Our target is Thymocyte nuclear protein 1: MAERRYWLMKSEPNAYSFTDLTNEDDSTAEWDGVRNYQARNTMRDDMKQGEGVIFYHSNAKPPGAVGTAVIVREGYPDNTAWDPDSEHPDPKSTPENPIWYMVDIKAVSEFKRFVPLREIKETPGLENMPLVKNSRLSVQPVSKEEWDIILELGMND

We start from this minibinder: MLSVREILKILDLTEEQIKKLSTNQFADELINGMYEKYDVVLNVFREDDIEGLLEEVIKEASINHPKYFDIVVDIINFYKKLKSQ

Predicted starting complex, target first:
């Protein structure tokens, strides 16, 4: 079997929180609205069903990791791009020639303890995460070692 | 020095669209354009539309992507010229 990969996905909690995800039907939602090509390529080409996701609250006070999810549908066209009433329309993306892609994620576990960005930045073993180095990228790879560290921080009181 | 036509192709936008962008929106379009056209990843740490954002983009290009530095500077200068009109 291919080695299971891990990801971090950012959401602003005022727009869409981990609690909102847990309250969805089957705790499952489309991860729509991504308009960065690097993030789109990750979702379209790299993410596989069953891979782990750290759900991260960005633009919050404080920002940090709040729980885990799992990829349940691999990359497919993001139909909100051709909906002019959506949050992030792009008229260049059409059903016939889609530019933007999304995945579906399902909530798995809320962390017992919120893991703030400040603590992530100070934790040995996490210093090379894109999160620590590139705050604008909303979809990021996480190594297995980084995943294990963050889960220990979040799941232990 | 890049022509206006080439800048518009990299950004995949019209002049009118570029003129309407905030600095933060323009930085995102520049980052996207450089990735799509040249496979260049501009790692920029600022998340807000503040002073110094475009200088941070220039610094990233100069340090980590010197081959593309002049392209990035040309596009930024074009944006600033449009915003000053």
């Amino acid at each position: 079997m291919a080695e299971r990969r891990y990801w971090l996905m950012k959401s602003e909690p005022n727009a869409y929180s981990f609690t909102d995800l847990t309250n969805e039907d089957d705790s499952t939602a489309e991860w729509d609205g991504v308009r960065n090509y690097q993030a789109r390529n990750t979702m379209r080409d790299d993410m596989k069903q069953g891979e782990g996701v750290i759900f991260y609250h960005s633009n919050a006070k404080p920002p940090g990791a709040v729980g885990t999810a799992v990829i349940v549908r691999e990359g497919y066209p993001d139909n909100t791009a051709w909906d002019p009433d959506s949050e992030h329309p792009d008229p260049k993306s059409t059903p016939e020639n889609p530019i933007w892609y999304m995945v579906d994620i399902k909530a798995v576990s809320e962390f017992k303890r919120f893991v703030p960005l400040r603590e992530i930045k100070e934790t040995p073993g996490l210093e090379n995460m894109p999160l620590v180095k590139n705050s604008r990228l909303s979809v990021q790879p996480v190594s297995k070692e980084e995943w294990d560290i963050i889960l220990e921080l979040g799941m232990n009181d | 020095m890049l022509s206006v036509r080439e800048i518009l192709k990299i950004l995949d936008l019209t002049e009118e669209q570029i003129k309407k962008l905030s600095t933060n929106q323009f930085a995102d379009e520049l980052i996207n354009g450089m990735y799509e056209k040249y496979d260049v990843v501009l790692n920029v740490f600022r998340e807000d539309d503040i002073e110094g954002l475009l200088e941070e983009v220039i610094k990233e290009a100069s340090i980590n992507h010197p081959k593309y530095f002049d392209i990035v500077v040309d596009i930024i200068n074009f944006y600033k010229k449009l915003k000053s009109q």

Every structure and every change in binding here is a computational prediction, not an experimental observation.

Our first trial is V44A, and computed binding goes down. Val44 sits in a binder loop and rests against the target's Arg136. With alanine there, the binder cannot be placed reliably, which suggests that a lone methyl group gives the arginine's long side chain too little to lean on. We keep the starting design.

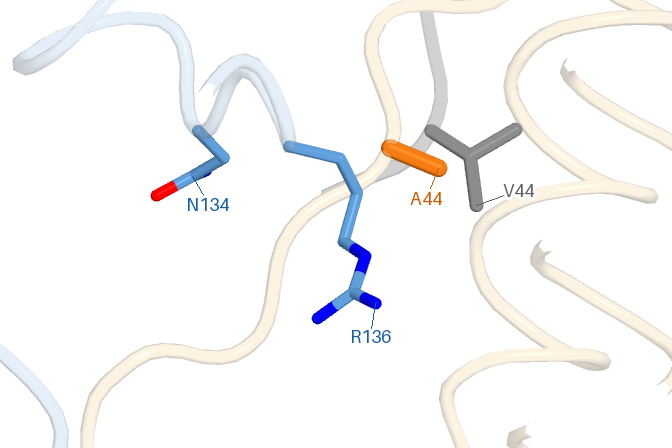
V44A near the target's Asn134 and Arg136, with the old side chain gray, the new one orange and target residues blue. Here and below, any dashes link polar atoms that lie close in one sampled model; the text counts only contacts that most of the models share.

Next we pair E36D with E47Q, and the variant ranks far worse. Glu36, on the binder's third helix, lies against the target's Tyr37, while Glu47, in the binder loop, only grazes the target's Ser135 and Arg136. The shorter aspartate may lose its reach to the ring, but without a dependable bound structure we cannot blame either mutation alone.

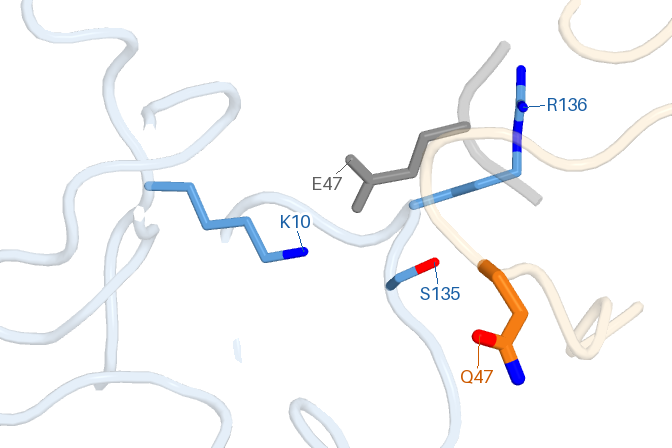
E47Q laid onto the earlier design's pose, near the target's Lys10, Ser135 and Arg136.

Now take F45N with R46D. Computed binding goes up sharply. In the binder loop, Phe45 rests on the target's Lys133 and Asn134, whereas asparagine hydrogen bonds to the target backbone at Val132. The binder's Arg46 hardly meets the target, but aspartate hydrogen bonds to the target's Ser135 and forms a salt bridge with its Arg136. The backbone of the binder's Val44 now bonds to that serine too.

Replacing a positive charge with a negative one beside an arginine makes chemical sense, although the credit belongs to the pair. This becomes the current lead.

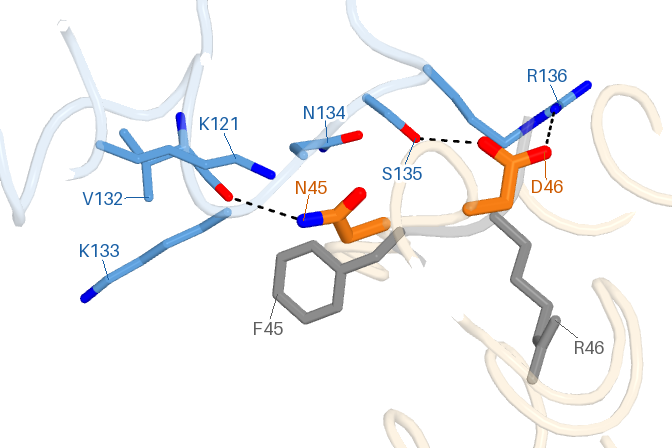
F45N and R46D beside the target's Lys121 and its stretch from Val132 to Arg136.

What about N45S together with E47H? This variant is predicted to bind much worse. Serine loses the asparagine's bond to the target's Val132, and histidine gives up the glutamate's packing against the target's Ser135. Hydrogen bonds from the binder's Val44 and Asp46 to that same residue also disappear, so the loop's contacts seem to depend on one another.

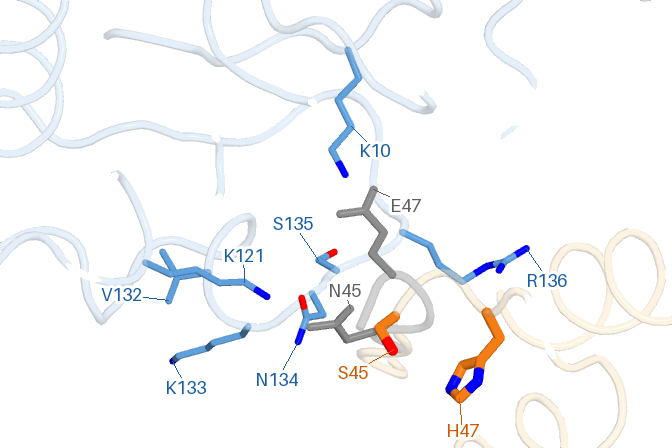
N45S and E47H, with target residues including Val132, Ser135 and Arg136.

Back on the third helix, Y35L ranks far worse than the current lead. The binder's Tyr35 lays its ring against the target's Tyr37 and Gln38 and hydrogen bonds to its Asn41. Leucine offers neither a flat ring nor a hydroxyl, which may be why no convincing complex emerges.

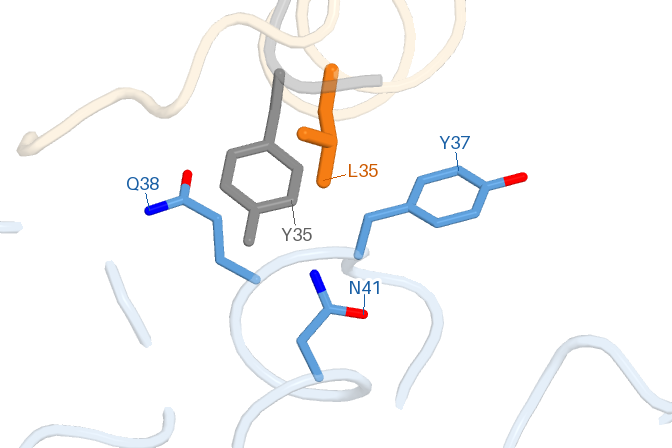
Y35L facing the target's Tyr37, Gln38 and Asn41.

With D28E and L53D, computed binding goes down a long way. On the third helix, the longer Glu28 keeps the aspartate's salt bridge to the target's Arg136 and adds a hydrogen bond to its Asn36. On the binder's fourth helix, Leu53 packs against that arginine, while aspartate scarcely reaches it. These contacts don't explain so large a drop.

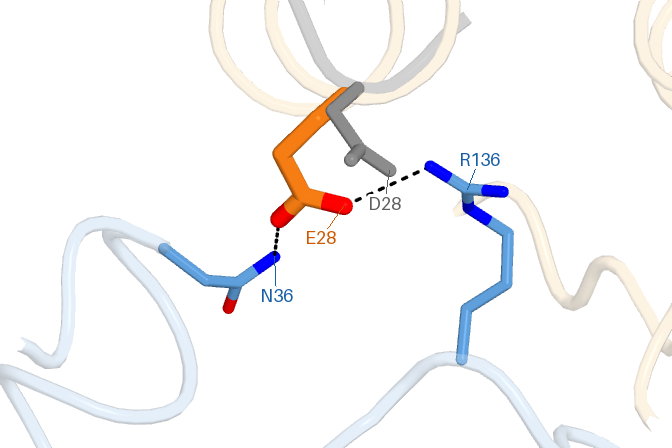
D28E with the target's Asn36 and Arg136.

The next trial combines D39G and D46S, and we expect a much weaker binder. The binder's Asp39 is a loop residue with no lasting target contact, but its Asp46 holds the target's Ser135 and Arg136. The variant finds no well-defined placement. Serine cannot supply the salt bridge, and glycine may loosen the loop; either could contribute.

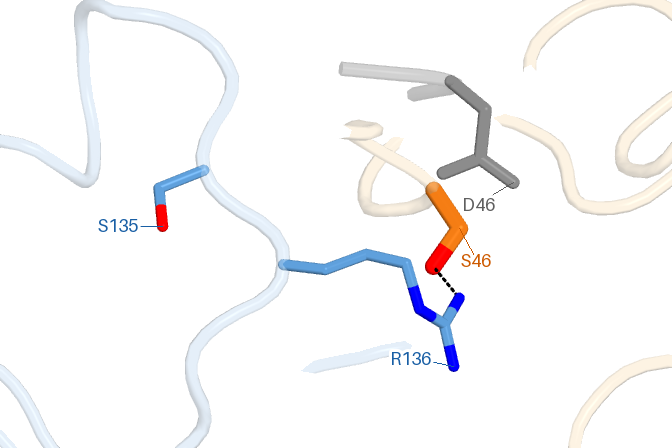
D46S next to the target's Ser135 and Arg136.

Let's try L53E on its own. It ranks better. Glutamate gives up the leucine's packing and only brushes the target's Arg136. Elsewhere, the binder's Asn45 settles against the target's Lys133, while the binder's Asp46 and Glu47 lose some packing. A long acidic side chain may benefit from the nearby positive charge, though no salt bridge appears in this structure. We carry L53E forward.

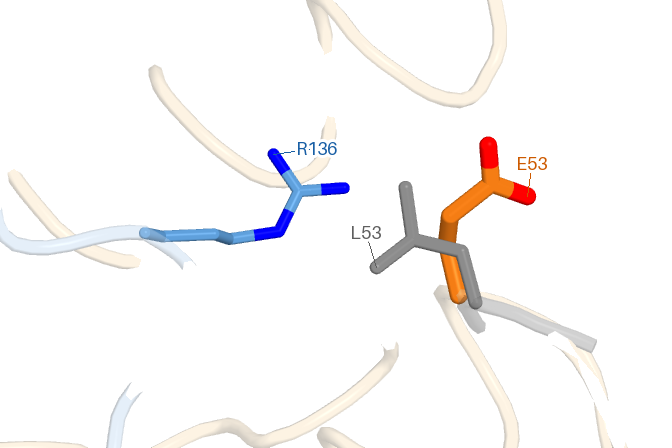
L53E alongside the target's Arg136.

On that background, D12L with E53S leaves computed binding about the same. The binder's loop residue Asp12 makes a salt bridge and a backbone hydrogen bond with the target's Lys92, and leucine loses them. Meanwhile, the new Ser53 hydrogen bonds to the target's Arg136, and the binder's Glu47 pairs with the target's Lys121. Perhaps gains and losses cancel. The current lead stays.

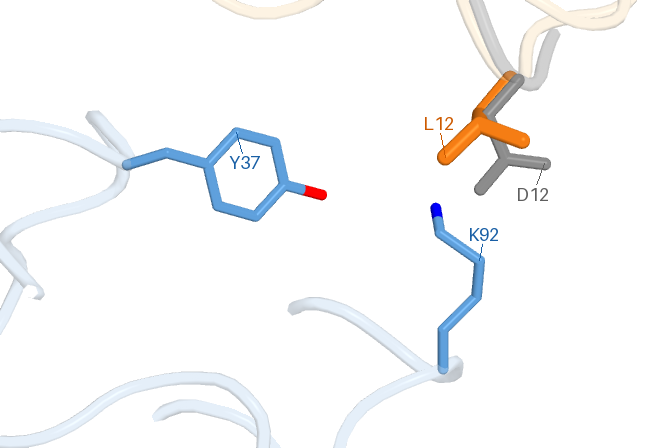
D12L near the target's Tyr37 and Lys92.

Now consider A27V and E36Y, both on the third helix. Together they are predicted to bind better. Alanine only skims the target's Arg136, whereas the larger valine presses against it. Tyrosine, like the glutamate before it, lies against the target's Tyr37, but brings an aromatic surface. The binder's Glu53 also gains a salt bridge to the arginine. A snugger fit is plausible, though we can't separate the mutations, and both enter the current lead.

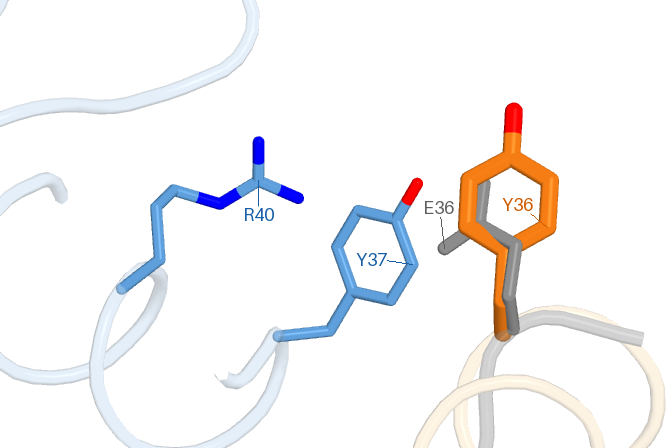
E36Y with the target's Tyr37 and Arg40.

From there, V27E plus V44A sends computed binding steeply down. Both binder valines pack against the target's Arg136, and Val44 also bonds through its backbone to the target's Ser135. With one valine turned acidic and the other shortened, we get no trustworthy complex, possibly because the arginine loses its nonpolar support.

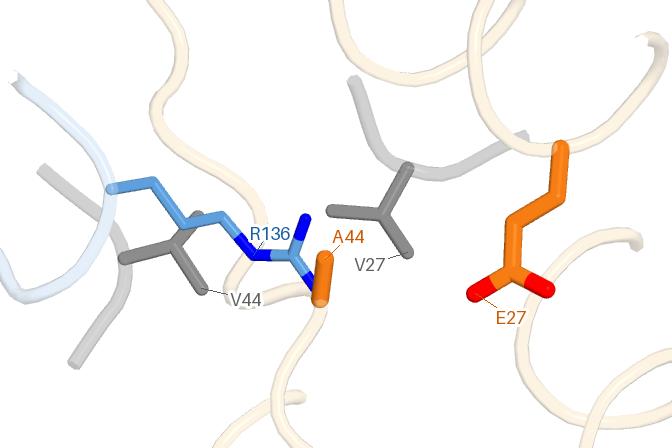
V27E and V44A laid onto the earlier design's pose, around the target's Arg136.

Y35V is expected to be a far weaker binder. Valine still touches the target's Tyr37 and Gln38, but the hydrogen bond to its Asn41 is gone. Farther off, the binder's Asn24 and Val44 lose backbone bonds to the target's Arg136 and Ser135, respectively. Taken with the leucine result, this suggests that simply being hydrophobic is not enough here.

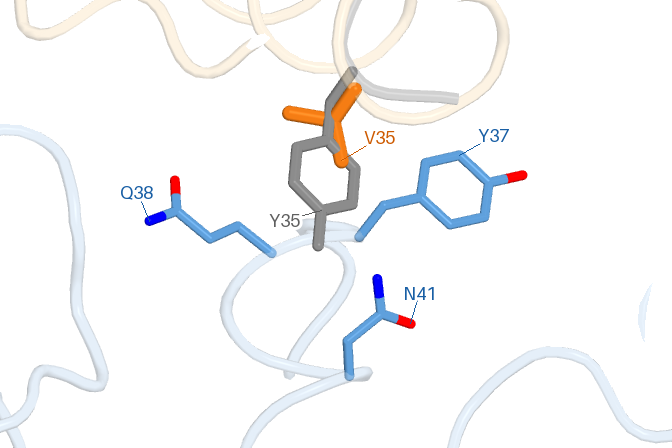
Y35V beside the target's Tyr37, Gln38 and Asn41.

We return to the loop with V44L and N45E, which rank much worse. Leucine keeps the valine's contact with the target's Arg136 but loses the backbone bonds to its Ser135. Glutamate drops the asparagine's bond to the target's Val132, plausibly because its side chain cannot donate a hydrogen bond to a carbonyl. The binder's Asp46 loses its salt bridge as well.

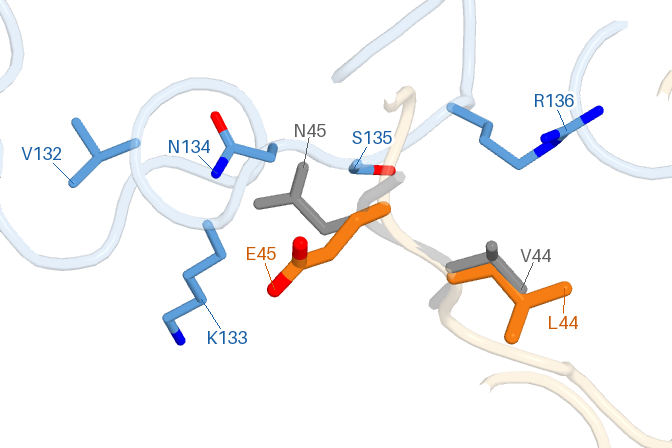
V44L and N45E along the target's Val132 to Arg136.

Suppose we combine Y36I and E47Y. Computed binding goes down heavily. Isoleucine still meets the target's Tyr37. Where glutamate rests on the target's Ser135, the new tyrosine also reaches its Leu117 and Lys121 and bonds to its backbone at Leu131 and Val132. But the binder's Val44 shifts its backbone bonds from the serine to the residues on either side, and the binder's Asn45 loses its hydrogen bond. The added contacts may come at the price of a displaced loop.

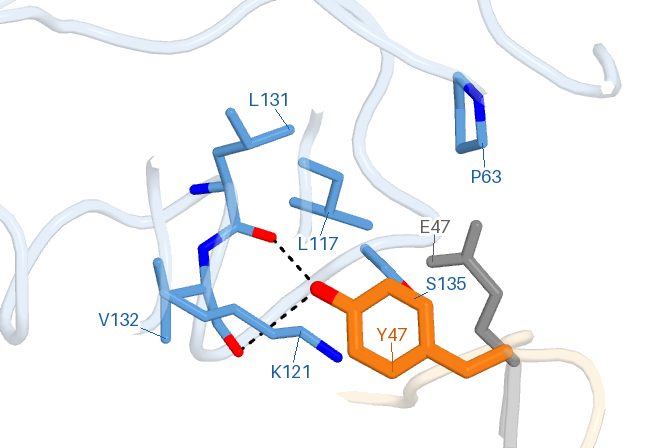
E47Y among target residues including Leu117, Lys121, Leu131, Val132 and Ser135.

With N32L, the design is predicted to bind far worse. Asn32, on the binder's third helix, hydrogen bonds to the target backbone at Arg35 and Tyr37 and nestles against the target's Asn36 and Tyr37. Leucine is similar in size, but its side chain cannot make those bonds, and the binder's position becomes uncertain.

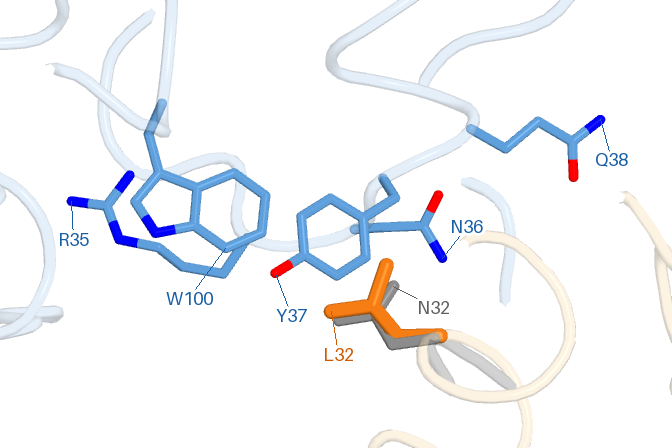
N32L laid onto the earlier design's pose, near the target's Arg35 to Gln38 and Trp100.

And N32T, at the same position? It ranks far worse, again without a reliable bound structure. Threonine is polar, but shorter and branched, so the target backbone probably calls for the reach and geometry of asparagine's amide.

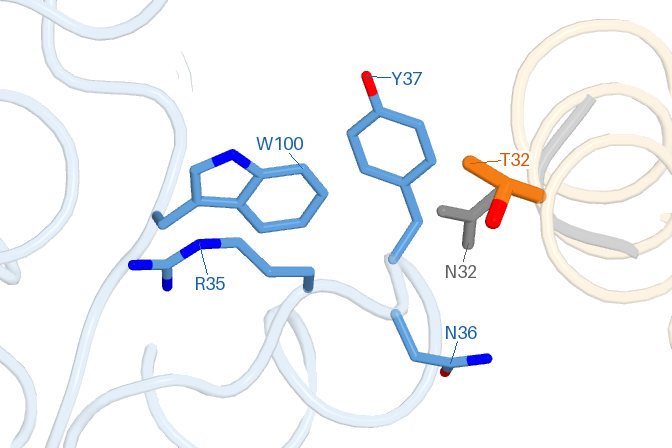
N32T laid onto the earlier design's pose, near the target's Arg35, Asn36, Tyr37 and Trp100.

We turn to L42Q, and computed binding goes down sharply. Leu42, in the binder loop, has only a glancing contact with the target's Asn134. Glutamine bonds to that residue through its backbone, and the binder's Asn45 gains a bond to the target's Ser135. However, the binder's Asn43 and Val44 lose their own bonds to those same residues. The leucine may matter by keeping the loop in shape.

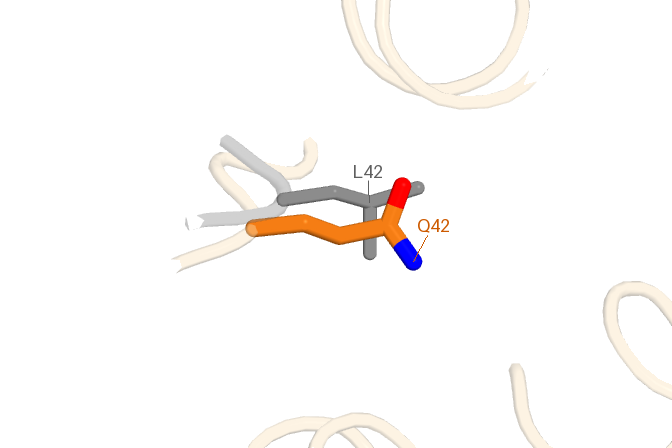
L42Q, with no target residue close enough to be drawn.

So the best design in this series carries A27V, E36Y, F45N, R46D and L53E. It ranks far better than the start, and its interface is predicted with confidence.

Here is its sequence: MLSVREILKILDLTEEQIKKLSTNQFVDELINGMYYKYDVVLNVNDEDDIEGELEEVIKEASINHPKYFDIVVDIINFYKKLKSQ

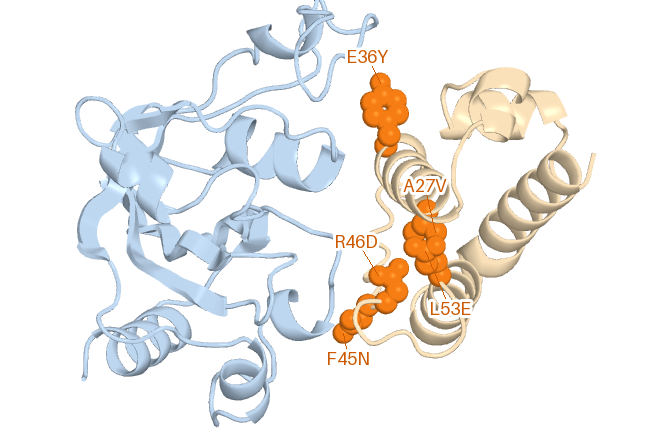
The whole final complex, with the target pale blue, the binder pale orange and side chains that differ from the start as orange spheres.

What, then, does this target want? Around the target's Tyr37, the predictions favor a binder helix offering an amide at position 32 for the target backbone and a tyrosine at 35 for both packing and hydrogen bonding. Tyrosine at 36 is favored in combination with valine at 27. Around the target's Arg136, they favor compact nonpolar side chains, the binder's Val27 and Val44, together with acids at binder positions 28, 46 and 53.

They also favor a binder loop that follows the target closely, with Asn45 bonding to the target's Val132, and Asp46 and the backbone of Val44 holding the target's Ser135. On this computed evidence, avoid shrinking the binder's Val44, replacing its Asn32 or Tyr35 with aliphatic side chains, or disturbing its Leu42, and be wary of any new contact that costs the loop its existing hydrogen bonds.